Designing an antibody Fv against ribosomal protein L17

An aspartate on a helix of our target, the 50S ribosomal protein L17 from Pseudomonadota, sits ringed by light-chain side chains of the starting antibody Fv. All structures and binding outcomes here come from computation, not measurement.

Target: MRHGHRGRKFGRKRSQRKALLTGLASSLVRYEQIRTTLAKAKDIRPIVEKLVTVGKKGDLAATRRAFSILRDNELVKKLSILGDRYKTRHGGYTRIMKAGFRYGDMAPMAIIEFIDRDPNAKPKKPAEATDSGADEATTKSVEAAAS

Starting design: VH: QVQLQQSDAELVKPGASVKISCKASGYTDTGYSIHWVKQKPEQGLEWIGYIDMDNGYTKYNEKFKGKATLTADKSSSTAYMQLNSLTSEDSAVYFCKMQAFGYWGQGTTLTVSS VL: DIVMTQSQKFMSTSLGNRVSVTCKASQNVGISLAWFQQKPGQSPKTLIYSASVRHSGVPDRFTGSGSGTDFTLTINNVQSEDLAEYFCQQHSSTPFTFGGGTKLEIK

Backbone model:
Amino acid sequence: MRHGHRGRKFGRKRSQRKALLTGLASSLVRYEQIRTTLAKAKDIRPIVEKLVTVGKKGDLAATRRAFSILRDNELVKKLSILGDRYKTRHGGYTRIMKAGFRYGDMAPMAIIEFIDRDPNAKPKKPAEATDSGADEATTKSVEAAAS
Amino acid sequence: QVQLQQSDAELVKPGASVKISCKASGYTDTGYSIHWVKQKPEQGLEWIGYIDMDNGYTKYNEKFKGKATLTADKSSSTAYMQLNSLTSEDSAVYFCKMQAFGYWGQGTTLTVSS
Amino acid sequence: DIVMTQSQKFMSTSLGNRVSVTCKASQNVGISLAWFQQKPGQSPKTLIYSASVRHSGVPDRFTGSGSGTDFTLTINNVQSEDLAEYFCQQHSSTPFTFGGGTKLEIK
Repeated sequence: MRHGHRGRKFGRKRSQRKALLTGLASSLVRYEQIRTTLAKAKDIRPIVEKLVTVGKKGDLAATRRAFSILRDNELVKKLSILGDRYKTRHGGYTRIMKAGFRYGDMAPMAIIEFIDRDPNAKPKKPAEATDSGADEATTKSVEAAAS
Repeated sequence: QVQLQQSDAELVKPGASVKISCKASGYTDTGYSIHWVKQKPEQGLEWIGYIDMDNGYTKYNEKFKGKATLTADKSSSTAYMQLNSLTSEDSAVYFCKMQAFGYWGQGTTLTVSS
Repeated sequence: DIVMTQSQKFMSTSLGNRVSVTCKASQNVGISLAWFQQKPGQSPKTLIYSASVRHSGVPDRFTGSGSGTDFTLTINNVQSEDLAEYFCQQHSSTPFTFGGGTKLEIK
């Protein structure tokens, strides 16, 4: 790991990436709809859909696995509710919709949401201030957790 | 608002068949299921089966296999239930329901005259 | 088939009171339990799904609790419009069976 002093960056990048993706996945589970970059939406989709599948099982091993990823008992309870919602669905619990570009850097943006999402899962007042607030708050939470 | 609109009440003779429709509106996604429920007067509710609106997958209560056939037209957001070989025991109100949101249709009354 | 039992067929209460409707499953259904309200001549309306989640537009005086085999719908501060029949339904395994119903009367 000697090319351009990137060895520590690779290890730190993996930990930061895991924390970022975990934070975004947690926000999607909590709010059922988030706005983020298209790349991040595609990265978290398989993570979140796997978590919902774990919630469908509902056994102790599944609960422990979900907690090891989310580290939040309320989100693990939420996964049971999501698993119940999609009990009769045969795959594909989320969708990604392109949502234009971010003004400053023209990053392609997307909305990722659960199919049949609960519109009341998002707090109206805080979400009104920043519709992409889950992304910003998740990034801030993820960075804080990682440090 | 999400609404499930069912077809009108039917009066039919024994041995006939009937097809009841359930059209979803106010909902743009096809990734839901439509469930069918039977209610006889002054009696409980019986689950008949469901159809996945996206891929046409069906699951039936064994009691209603051969009696009920569930189909869907994805392009019109309409589910159908056909009931065959009608008898007086099939006289009931039939509801459709959207599983994930739990919205119910208004019901379709079927009367099989004996 | 999973049998859903609502042992109280009729319940009577006064305005403003708290009432609890119970539902028992013959085997473990986890949280896969919904509650419906049906007024005479009307279609059912979903109150609660996943044992405790209120459906859209349902007043917060309706709460659901329980898991496994024993479930309760609690109506706080009973209103005159709560005169209805209440049904539970499990959706843990097919066929998705309903309870027999509980009629709530308001004195």

Numbering runs sequentially along each chain, not by an antibody scheme. The aspartate is target D84, hydrogen-bonded to light-chain S32, S50 and H91. The heavy-chain loops meet target T88, R89, H90, I115 and D116. Each step modifies the best design so far and is compared with it. Only improvements carry forward.

Q: Step 1 makes the replacement light-chain S92P in CDR-L3, where serine grazes target K87. Is the variant predicted to bind more or less avidly?

A: Less avidly, and it cannot be placed reliably on the target. Proline may distort the backbone beside light-chain H91, a partner of target D84.

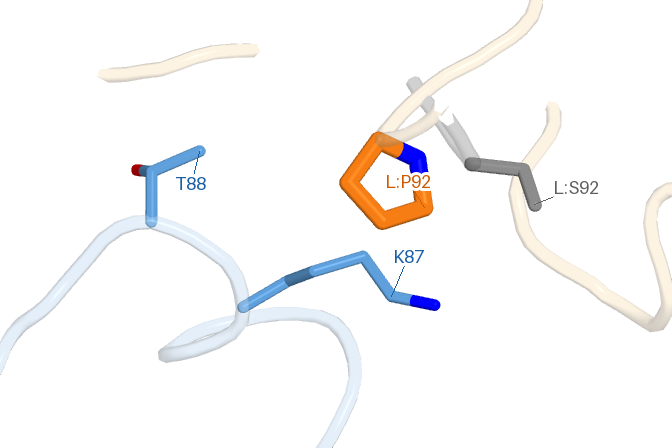
Light-chain S92P near target K87 and T88, with the old side chain gray, the new one orange and target residues blue. Dashes in these pictures mark polar contacts in a single prediction; the discussion ignores those that don't recur across predictions.

Q: Step 2 pairs heavy-chain D29L with light-chain S50V. The aspartate rests against target I115, while the serine contacts target I81 and hydrogen-bonds to D84. Which bin fits: stronger binder, weaker binder or no change?

A: A much weaker binder is predicted, with no dependable binding orientation. Valine lacks a hydroxyl to offer target D84, though either replacement could be responsible.

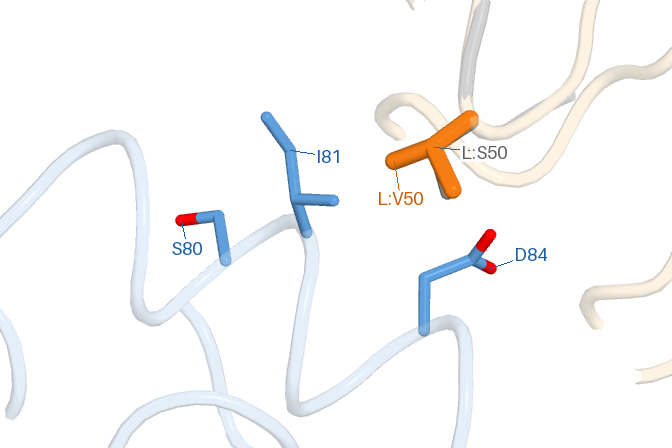
Light-chain S50V near target S80, I81 and D84.

Q: Step 3 combines heavy-chain D29W and D54L with light-chain S50N. Heavy-chain D29 touches target I115, heavy-chain D54 has no lasting partner, and the serine meets target I81 and D84. Could this weaken the interaction?

A: Yes, the prediction is far weaker, and the complex is uncertain. Tryptophan may be too bulky, and asparagine, although polar, may not fit where serine does.

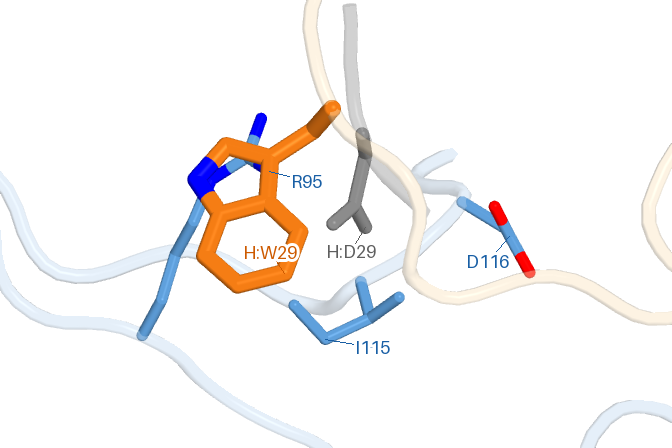
Heavy-chain D29W near target R95, I115 and D116.

Q: Step 4 brings heavy-chain Y32H and S33R, plus light-chain Y49H in the framework. The old residues only brush the target, at R89 and D116, at T88, and at R85, respectively. Should we expect more or less avid binding?

A: Much less avid, with no trustworthy placement. Such light contacts explain little, but a long, positive arginine might be crowded or repelled near target R89.

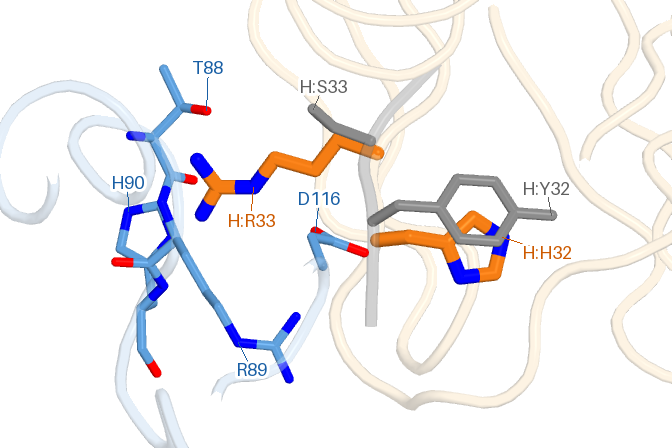
Heavy-chain S33R and Y32H near target T88, R89, H90 and D116.

Q: Step 5 tries heavy-chain D29Y and A100K with light-chain V53W. The aspartate lies against target I115, the alanine makes no regular contact, and the valine leans on target I81. Stronger, weaker or unchanged?

A: Far weaker in the prediction, and no convincing complex forms. Every replacement adds bulk, so crowding is plausible, but none can be singled out.

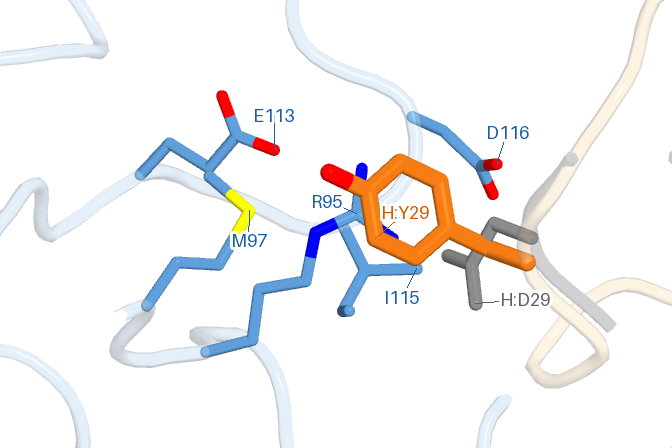
Heavy-chain D29Y near target R95, E113, I115 and D116.

Q: Step 6 is heavy-chain G31A in CDR-H1, where the glycine backbone hydrogen-bonds to target R89. Could it weaken binding?

A: Unlikely; it is predicted to strengthen it, and becomes the best design so far. The binder shifts, and alanine settles against target I115. Heavy-chain D29 and Q99 gain hydrogen bonds to target D116, and heavy-chain Y50 to the backbone of target T88. The methyl group probably supplies hydrophobic contact while steadying the loop.

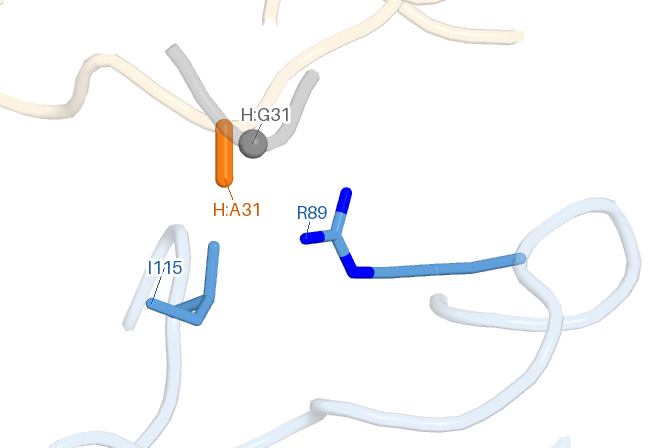
Heavy-chain G31A near target R89 and I115.

Q: Step 7 makes heavy-chain D29S, A100H and F101P. The aspartate now forms a salt bridge with target R95, touches I115 and bonds to the backbone of D116, close to that residue's negative charge. The alanine has no steady partner, and the phenylalanine rests on target R85. Is predicted binding more or less avid?

A: More avid, so all three carry forward. In CDR-H3, histidine lies against target R85 and D116, and proline against D116. Serine only skims target R95 and I115, and heavy-chain Q99 loses its hydrogen bond. The new CDR-H3 contacts, perhaps with less charge repulsion, may outweigh those losses.

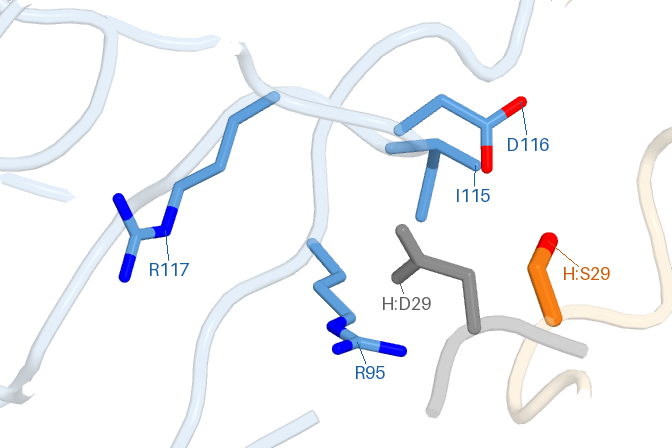
Heavy-chain D29S near target R95, I115, D116 and R117.

Q: Step 8 tests heavy-chain T28A and H100E. Threonine grazes target R95, and histidine contacts target R85 and D116. Which bin does this belong in?

A: Weaker binder, by a large predicted margin. Alanine still grazes target R95. Glutamate keeps target R85 but loses D116, and light-chain I31 slips off target D84. A negative charge is probably unwelcome near target D116, though it is not tested alone.

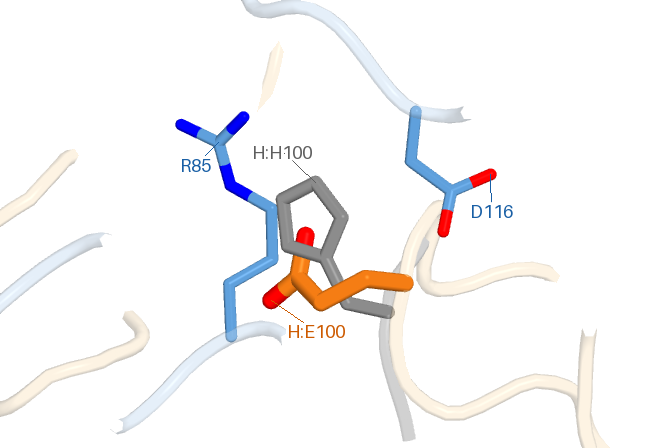
Heavy-chain H100E near target R85 and D116.

Q: Step 9 joins heavy-chain Y27A and light-chain S50D. The tyrosine rests on and hydrogen-bonds to target D116. The serine touches target I81 and bonds to D84. Could the interaction suffer?

A: Yes, it is predicted to weaken greatly, leaving no reliable arrangement. Alanine gives up the ring and its hydroxyl, and the new aspartate would face the like charge of target D84. Either could be costly.

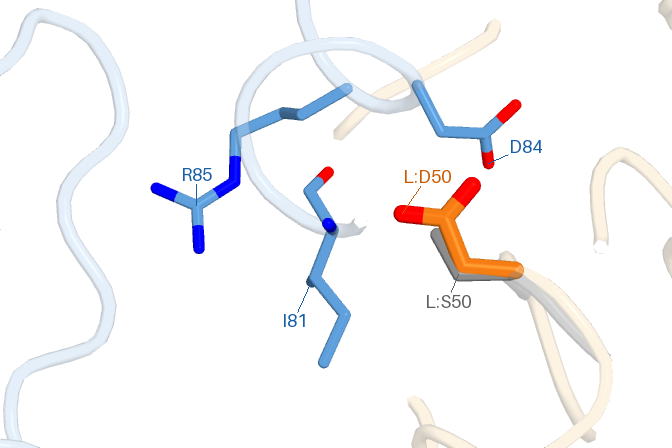
Light-chain S50D near target I81, D84 and R85.

Q: Step 10 makes heavy-chain S29D and D52Y. The serine just reaches target R95 and I115, while the old aspartate, in CDR-H2, has no consistent contact. Do you expect more or less avid binding?

A: More avid, by prediction, and both are kept. Heavy-chain D29 regains its contacts, including the salt bridge with target R95. Tyrosine lies along target T88 and R89, hydrogen-bonding to T88 and the R89 backbone. Both plausibly help, which suggests that the earlier serine was not what improved step 7.

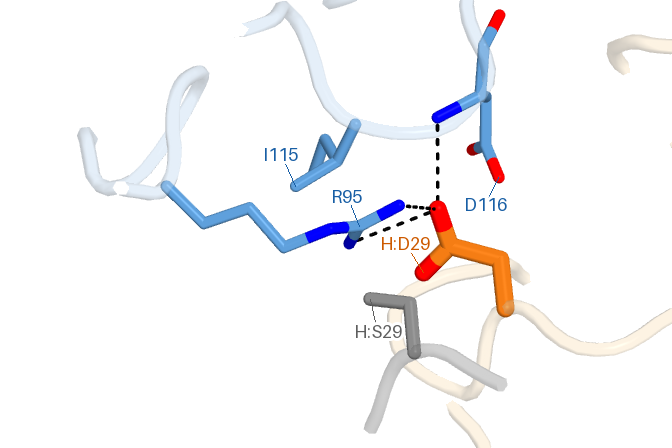
Heavy-chain S29D near target R95, I115 and D116.

Q: Step 11 tries heavy-chain Y32H alone, where tyrosine brushes target D116. Stronger binder, weaker binder or no change?

A: Essentially no predicted change, so tyrosine stays. Histidine makes the same glancing contact. This points toward the other replacements in step 4, although the surrounding design has since changed.

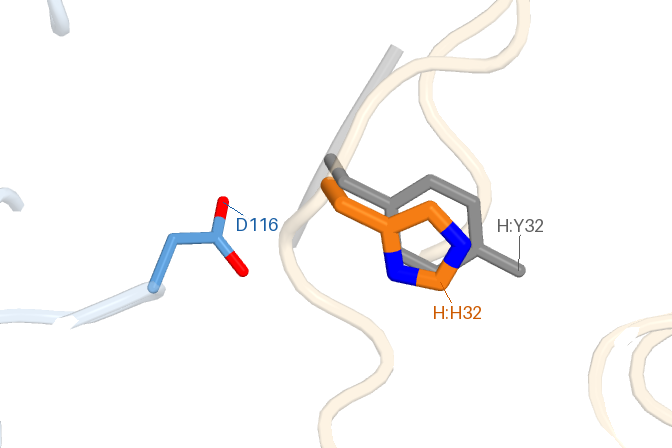
Heavy-chain Y32H near target D116.

Q: Step 12 combines heavy-chain D29A, Y50N and Y52T. The aspartate engages target R95, I115 and D116, both tyrosines touch target T88, and heavy-chain Y52 also holds target R89. Could this loosen the complex?

A: Yes, predicted binding falls sharply. Alanine and asparagine make no lasting contact, and threonine scarcely reaches target R89. Heavy-chain D54 also loses a salt bridge with target R89. The shorter side chains probably cannot span the gap.

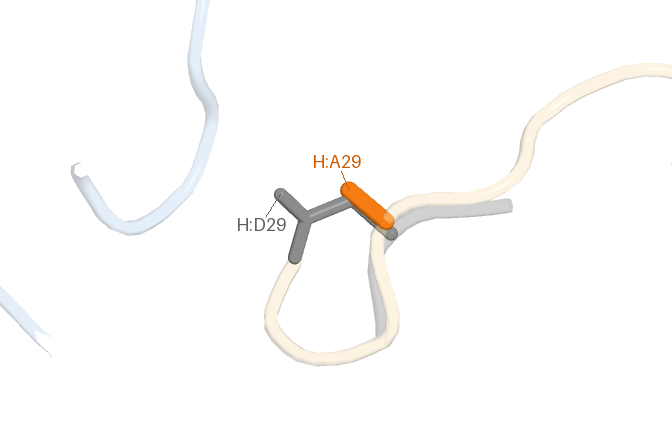
Heavy-chain D29A, with no target residue close enough to be drawn.

Q: Step 13 makes heavy-chain S33T and N55S, where neither old residue contacts the target consistently. Is the variant predicted to bind more or less avidly?

A: Less avidly. Threonine just brushes target D116, and the new serine finds no partner. The contacts do not explain the loss.

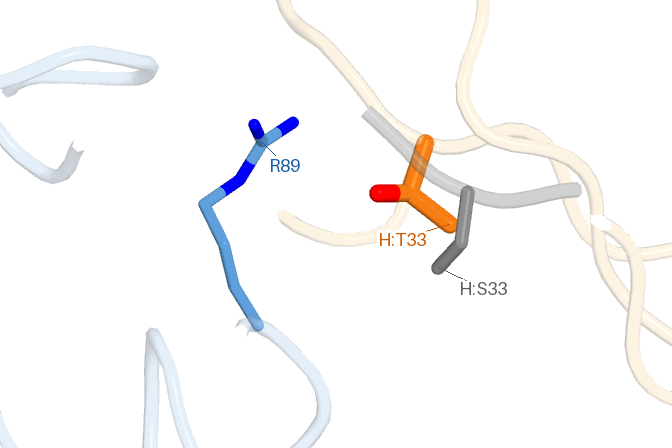
Heavy-chain S33T near target R89.

Q: Step 14 makes light-chain I31L and S32E in CDR-L1. Isoleucine sits against target S80, I81 and D84, and serine hydrogen-bonds to D84. Which bin would you choose?

A: A far weaker binder is predicted, with its position unresolved. Glutamate beside target D84 likely swaps a hydrogen bond for repulsion, and leucine's different branching may also matter.

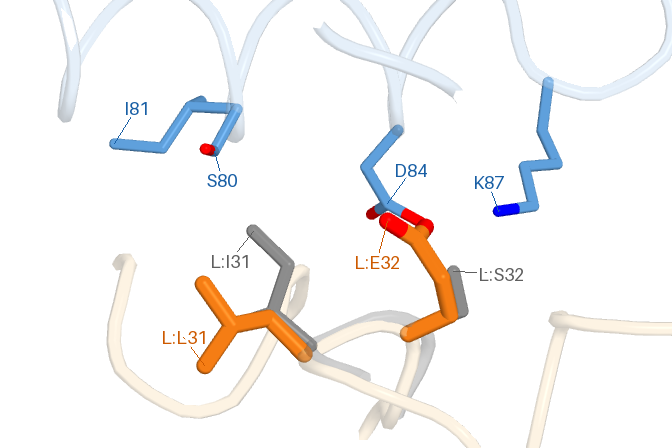
Light-chain I31L and S32E near target S80, I81, D84 and K87.

Q: Step 15 combines heavy-chain S33T and Q99S with light-chain F96P. The serine and glutamine have no steady partners, and the phenylalanine rests on target T88. Could this weaken the interaction?

A: Unlikely; stronger binding is predicted, making this the best design so far. The binder shifts, and threonine hydrogen-bonds to target D116 through both backbone and side chain. The new serine grazes that residue, while proline makes no steady contact.

Heavy-chain D29 gains a salt bridge with target R117, though it nears the negative E113, and heavy-chain T30 bonds to target R95. Heavy-chain Y27 and D29 lose their bonds to target D116, and heavy-chain Y50 largely leaves target T88. Given step 13, threonine's value seems to depend on its companions, whose smaller side chains may permit the shift.

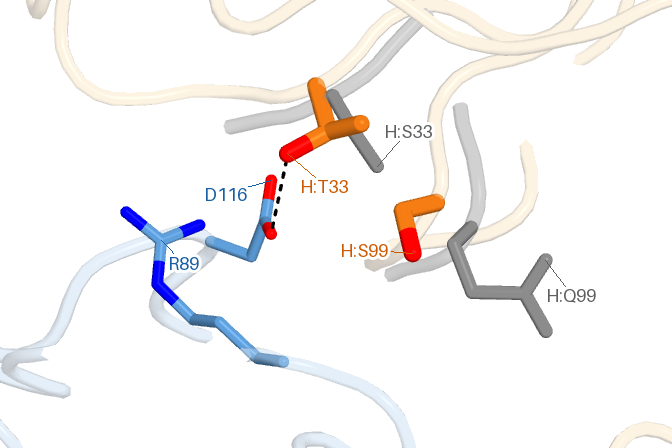
Heavy-chain S33T and Q99S near target R89 and D116.

Q: Step 16 pairs heavy-chain Y50H with light-chain S93Y. Both old residues only skim target T88. Should binding be more or less avid?

A: About equally avid in the prediction, so neither is kept. The new side chains have no lasting target contact, suggesting that these positions are peripheral in this orientation.

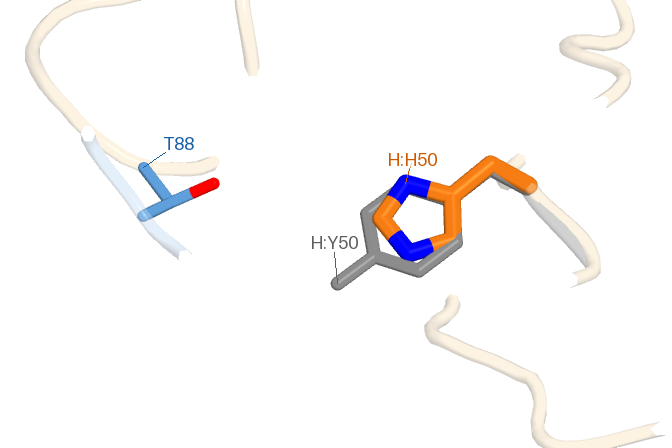
Heavy-chain Y50H near target T88.

The best design overall comes from step 15. It carries heavy-chain G31A, S33T, D52Y, Q99S, A100H and F101P, plus light-chain F96P. It is predicted to bind far better than the start, with a confidently modelled interface.

Final design: VH: QVQLQQSDAELVKPGASVKISCKASGYTDTAYTIHWVKQKPEQGLEWIGYIYMDNGYTKYNEKFKGKATLTADKSSSTAYMQLNSLTSEDSAVYFCKMSHPGYWGQGTTLTVSS VL: DIVMTQSQKFMSTSLGNRVSVTCKASQNVGISLAWFQQKPGQSPKTLIYSASVRHSGVPDRFTGSGSGTDFTLTINNVQSEDLAEYFCQQHSSTPPTFGGGTKLEIK

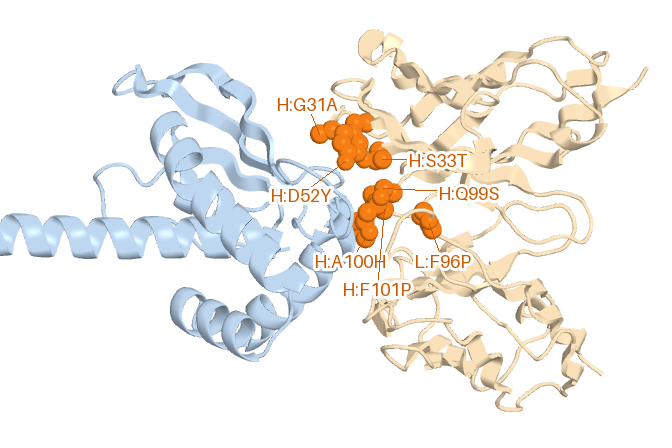
The final complex, with the target pale blue, the binder pale orange and side chains that differ from the start as orange spheres.

What does this target want? Around target D84, the predictions favor neutral hydrogen-bond donors at light-chain S32, S50 and H91, flanked by hydrophobic light-chain I31 and V53, the latter against target I81.

Along target I115 and D116, they favor a small hydrophobic side chain at heavy-chain A31 and a hydroxyl at heavy-chain T33, accompanied by heavy-chain S99 and light-chain P96. The target's arginines suit an acid at heavy-chain D29, facing R95 and R117, and polar rings at heavy-chain Y52 and H100, against R89 and R85 respectively. Heavy-chain Y27 and P101 rest on target P119.

The predictions discourage acids at light-chain 32 and 50 or heavy-chain 100, bulky hydrophobic residues at heavy-chain 29, shortening the tyrosines at heavy-chain 27 and 52, and proline at light-chain 92. Only the proline is tested alone, so the other cautions rest on combined replacements.